# Nanobody replacements against a ribonuclease 3 domain

The starting design was a 120-residue nanobody modelled against the DRBM domain of ribonuclease 3 from Francisella tularensis subsp. mediasiatica. All structures and binding effects here came from computation, not experiment.

Target: DSKSKLQEILLQNALSLPEYSIETIDGKDHEQQFTVVAVSKDLNLRVKAQGTSRKKAEQKTAEKMIEMLSQ

Starting nanobody: QVQLQESGGGLVQAGGSLRLSCAASGSSLRPQVSGWYRQAPGKQRELLASILLNGSPNYADSVKDRFTISRDNAKNTVYLQINSLKPEDTAVYYCNSLVLLSIYNFNLYWGQGTQVTVSS

Numbering is sequential along each chain, without an antibody scheme. The binder's CDR3 lay against the target's helices: Y104 on K5 and I66, F106 on I9 and L69, and L100 on S70. The backbones of F106 and L108 hydrogen-bonded to target N13. Binder L47, L52 and N58 covered the target strand at N44 and L45, while Q32 in CDR1 reached L69 and Q71.

This design was the first baseline, the running best on which each candidate was built and judged.

## N54S

For N54S, predicted binding was on par with the baseline's. Asparagine and serine at this CDR2 position both only grazed target Q71, so little seemed at stake. The replacement was dropped.

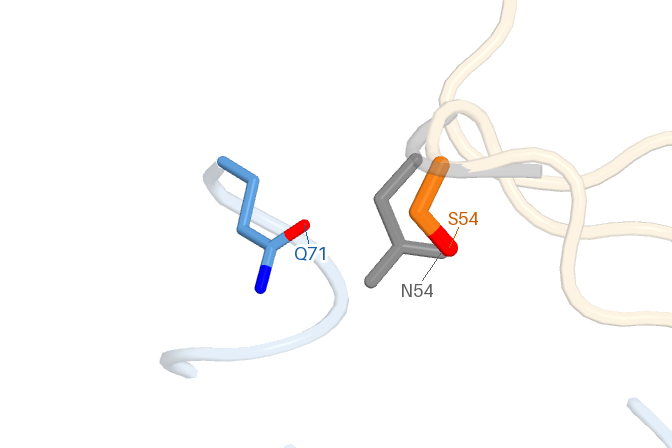
N54S beside target Q71, with the old side chain gray, the new one orange and target residues blue. Throughout, dashed lines are the polar contacts of just the one model drawn; the discussion ignores those that don't recur across predictions.

## N54S and F106Y

The computed verdict on this pair was unfavorable. S54 still skimmed target Q71. Y106 kept the phenylalanine's contacts and added hydrogen bonds to target S70 and the L69 backbone. Since N54S alone was neutral, suspicion fell on the tyrosine in this setting, although its contacts did not explain the decline. Neither was kept.

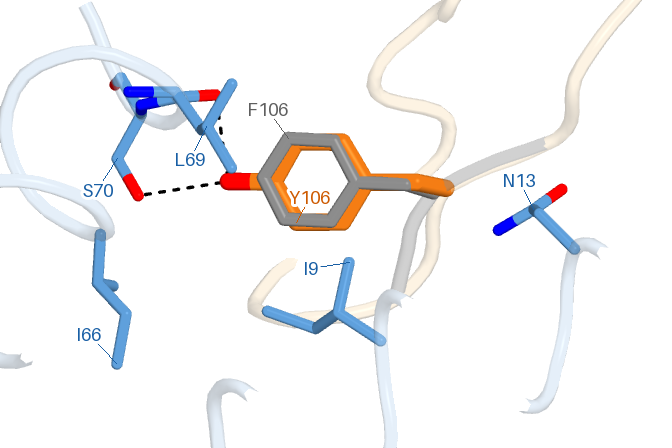
F106Y among target I9, N13, I66, L69 and S70.

## V33F, S50N and Y104F

These replacements lowered predicted affinity, and the candidate could not be placed reliably. Binder V33 and S50 had sat lightly against target L43, where larger side chains may have been crowded. Y104, on target K5 and I66, lost its hydroxyl. Their effects were inseparable, and the baseline stood.

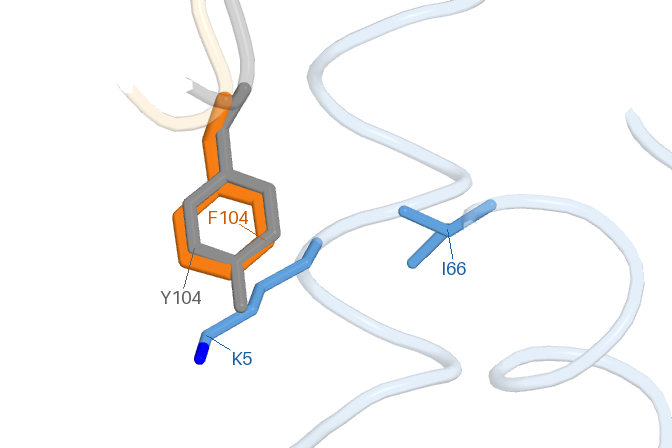
Y104F beside target K5 and I66.

## I103E

I103E appeared to leave modelled binding about the same. Neither residue made lasting contact with the target, which probably explained why this CDR3 position tolerated a charge. It was not adopted here.

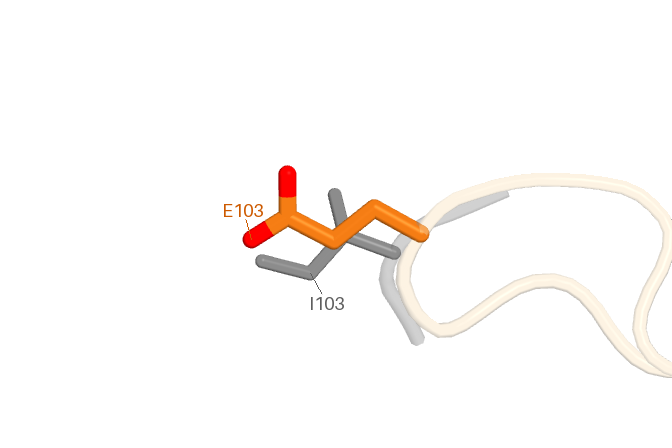
I103E, with no target residue near enough to draw.

## S50Y and Y59V

This CDR2 pair seemed to hurt predicted binding badly, leaving no trustworthy pose. Both original residues had brushed target N44, and S50 also L43. A tyrosine ring may not have fitted the serine's space, though Y59V was not tested separately. Both were discarded.

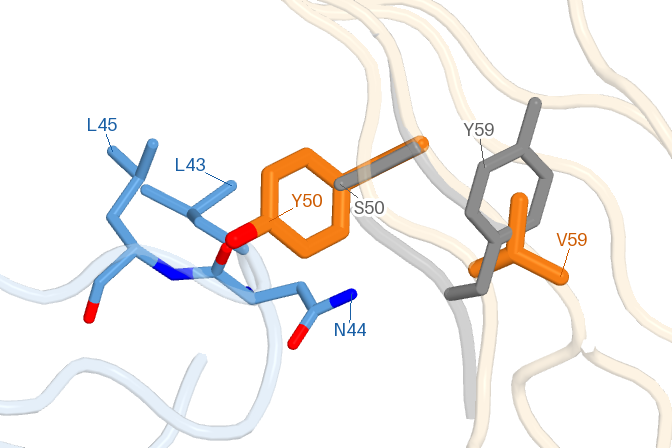
S50Y and Y59V laid onto the earlier pose, near target L43, N44 and L45.

## L98P, F106L and L108A

For this candidate, expected binding was far weaker than the baseline's, and its placement was uncertain. Binder L98 had rested on target L43, F106 on I9 and L69, and L108 on N13 and L15. The replacements trimmed hydrophobic surface across CDR3, and proline may also have distorted its backbone. None was kept.

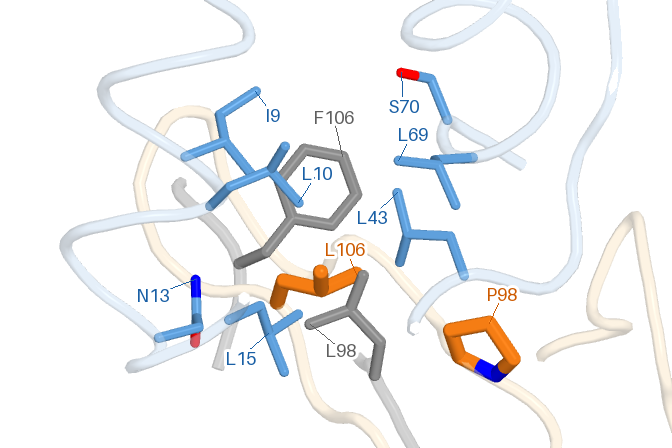
F106L and L98P near target I9, N13, L43 and L69.

## L52W, N58L and L100F

The computed verdict was strongly unfavorable, with no dependable pose. Larger rings replaced the leucines on target L45 and S70. Leucine at 58 also lacked the amide with which asparagine could bond to the target's N44 backbone. Crowding or lost polar pairing could have been responsible, and the baseline stayed.

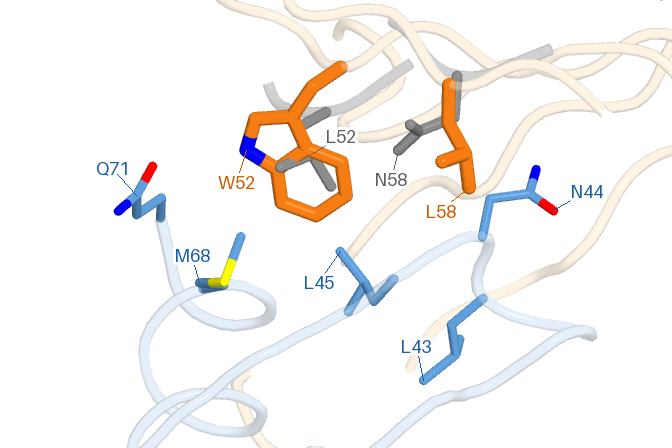
L52W and N58L near target N44, L45 and M68.

## S50Y, Y59M and N107P

Predicted affinity fell sharply, and the binding geometry was unresolved. Tyrosine again replaced the small serine facing target L43 and N44, now with methionine at 59. Binder N107 had only grazed target N13, but proline could have strained the neighbouring backbone hydrogen bonds. All were dropped.

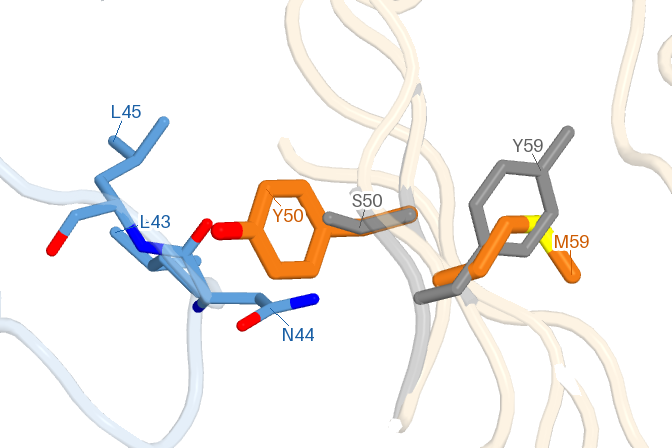
S50Y and Y59M laid onto the earlier pose, near target L43, N44 and L45.

## L100R, I103E and F106Y

Together these appeared to improve modelled binding. R100 still lay against target S70 and now hydrogen-bonded to its backbone. Y106 added bonds to S70 and the L69 backbone, and its own backbone engaged Q12 as well as N13. E103 made no steady contact, and binder Y104 lost touch with I66.

Given the earlier I103E and F106Y results, arginine was a plausible contributor, its long side chain offering both packing and hydrogen-bond donors. It was never isolated, however. All three entered the new baseline.

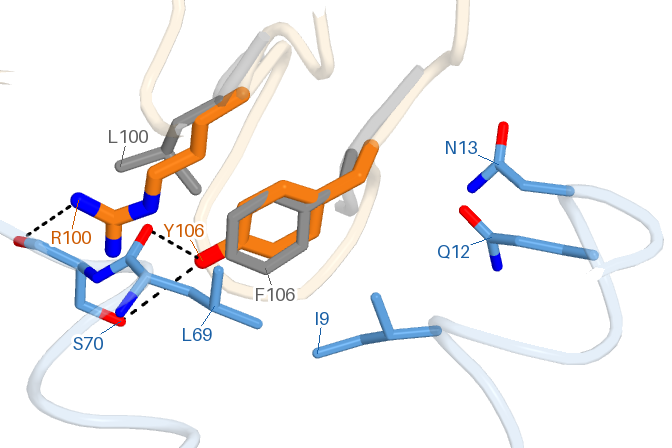
F106Y and L100R near target I9, Q12, N13, L69 and S70.

## Y104F and L108W

This pair seemed to hurt predicted binding severely, and no reliable pose emerged. Position 104, on target K5, lost its hydroxyl, while a bulky indole replaced the leucine against N13. The indole may have fitted poorly, but blame could not be assigned. Neither was retained.

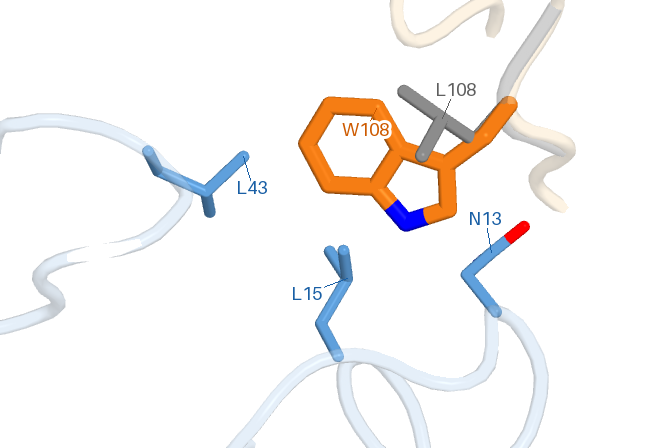
L108W laid onto the earlier pose, near target N13, L15 and L43.

## L53A, Y106A and N107E

Expected binding was far weaker than the baseline's, with the pose in doubt. The alanines removed the leucine on target Q71 and the ring on I9 and L69, while glutamate put a charge near N13. Losing the ring was a plausible but unproven cause. The baseline held.

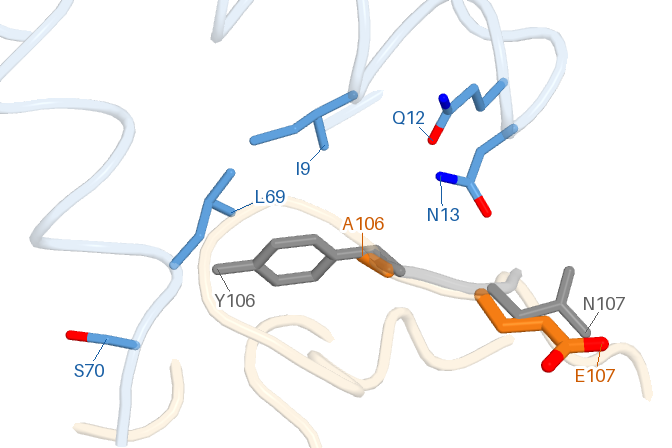
Y106A and N107E near target I9, Q12, N13, L69 and S70.

## Q32F, Y106W and L108N

The computed verdict was strongly unfavorable, without a credible placement. F32 could not repeat glutamine's hydrogen bond to target Q71, W106 enlarged the ring on I9 and L69, and N108 made a hydrophobic side chain beside N13 polar. Any could have contributed, and none was kept.

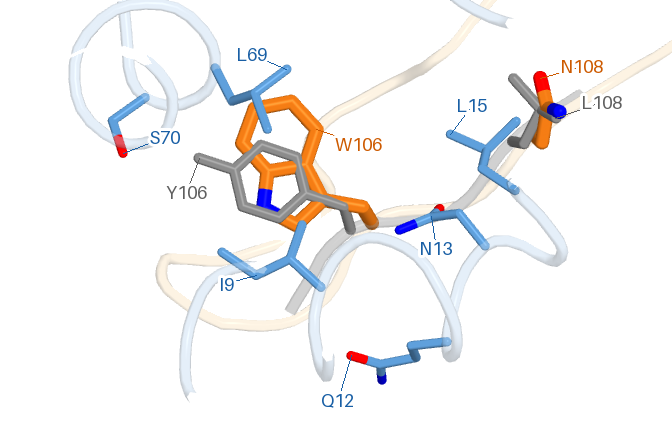
Y106W and L108N near target I9, N13, L15 and L69.

## Y104F and Y106F

Removing both hydroxyls lowered predicted affinity. F104 regained target I66, and binder S50 gained a hydrogen bond to the L43 backbone. F106 kept its packing but lost the bonds to target Q12, L69 and S70. Those losses may have mattered here, although every candidate containing Y104F also fell behind. Both tyrosines stayed.

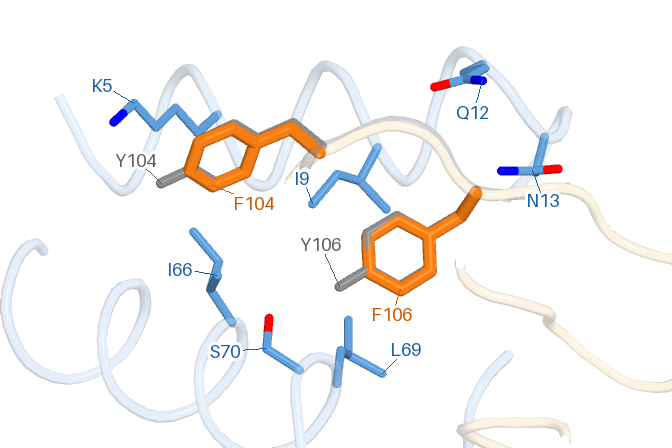
Y106F and Y104F near target K5, I9, Q12, N13, I66, L69 and S70.

## L108V

L108V appeared to impair modelled binding greatly. Valine kept both the packing and the backbone hydrogen bond with target N13, so the contacts did not explain the drop. Leucine's particular length and shape may have mattered, and it was retained.

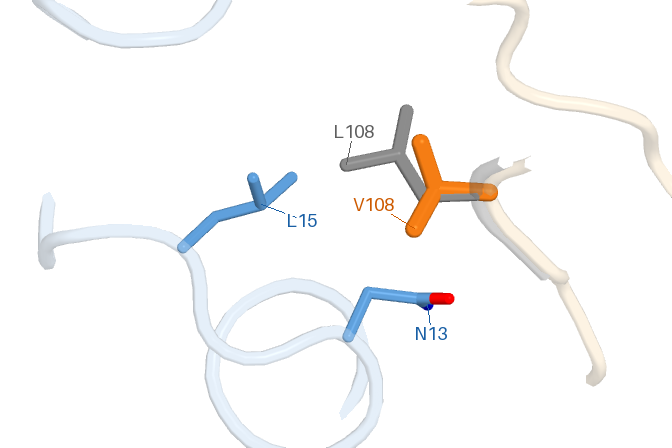
L108V beside target N13 and L15.

## Q32A and L53N

This pair seemed to help predicted binding greatly. A32 stayed on target L69 but gave up the hydrogen bond to the Q71 backbone. N53 supplied one instead, where leucine had only packed.

Elsewhere, binder L98 shifted from target L43 to L69, S50 settled against N44, and Y104 recovered I66. R100 and Y106 lost their bonds to the S70 and L69 backbones, respectively. The smaller residue at 32 may have allowed better seating, but neither replacement was tested alone. Both joined the baseline.

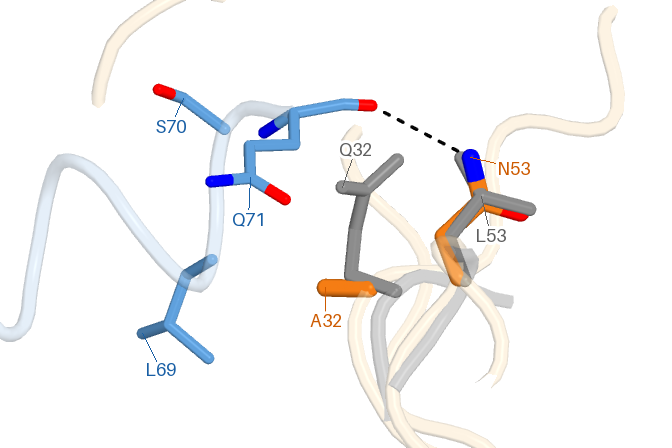
Q32A and L53N near target L69, S70 and Q71.

## Y59A

For Y59A, expected binding was stronger than the baseline's. Tyrosine had only skimmed target N44, and alanine made no steady contact, yet neighbouring binder N58 gained further hydrogen bonds with N44. Removing the ring perhaps let CDR2 settle against the strand. The earlier valine and methionine here had both come with S50Y, which could have masked any benefit. Y59A was kept.

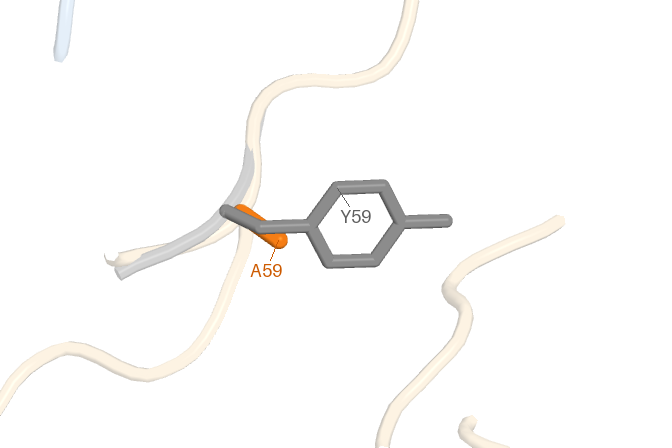
Y59A, with no target residue near enough to draw.

## What this target wants from a binder

The best design carried Q32A, L53N, Y59A, L100R, I103E and F106Y. It was predicted to bind far better than the start, with a confidently modelled interface.

Final nanobody: QVQLQESGGGLVQAGGSLRLSCAASGSSLRPAVSGWYRQAPGKQRELLASILNNGSPNAADSVKDRFTISRDNAKNTVYLQINSLKPEDTAVYYCNSLVRLSEYNYNLYWGQGTQVTVSS

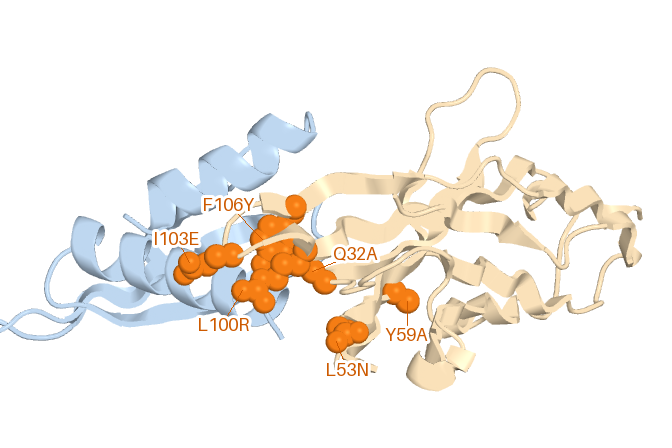
The final complex, with the target pale blue, the binder pale orange and side chains changed from the start as orange spheres.

On the target's helices, the predictions favored hydrophobic packing edged with hydrogen bonds. Binder Y104 covered K5 and I66, Y106 covered I9 and L69, A32 and L98 also met L69, and R100 lay on S70. Target Q12 and N13 were held by binder N105 and the backbones of Y106 and L108. Leucine at 108 was preferred even over valine.

Along the strand, the predictions favored compact polar residues, binder S50 and N58, bonding to target N44. Leucines flanked them, L47 on N44 and L52 on L45 and M68. Alanine was favored over tyrosine at 59, while positions 54 and 103 tolerated the replacements tried.

The predictions argued against extra bulk at 50, CDR3 prolines, phenylalanine at 104, and a tryptophan or non-aromatic residue at 106, although these were seen only in combinations. Additional hydrogen bonds did not by themselves guarantee better predicted binding.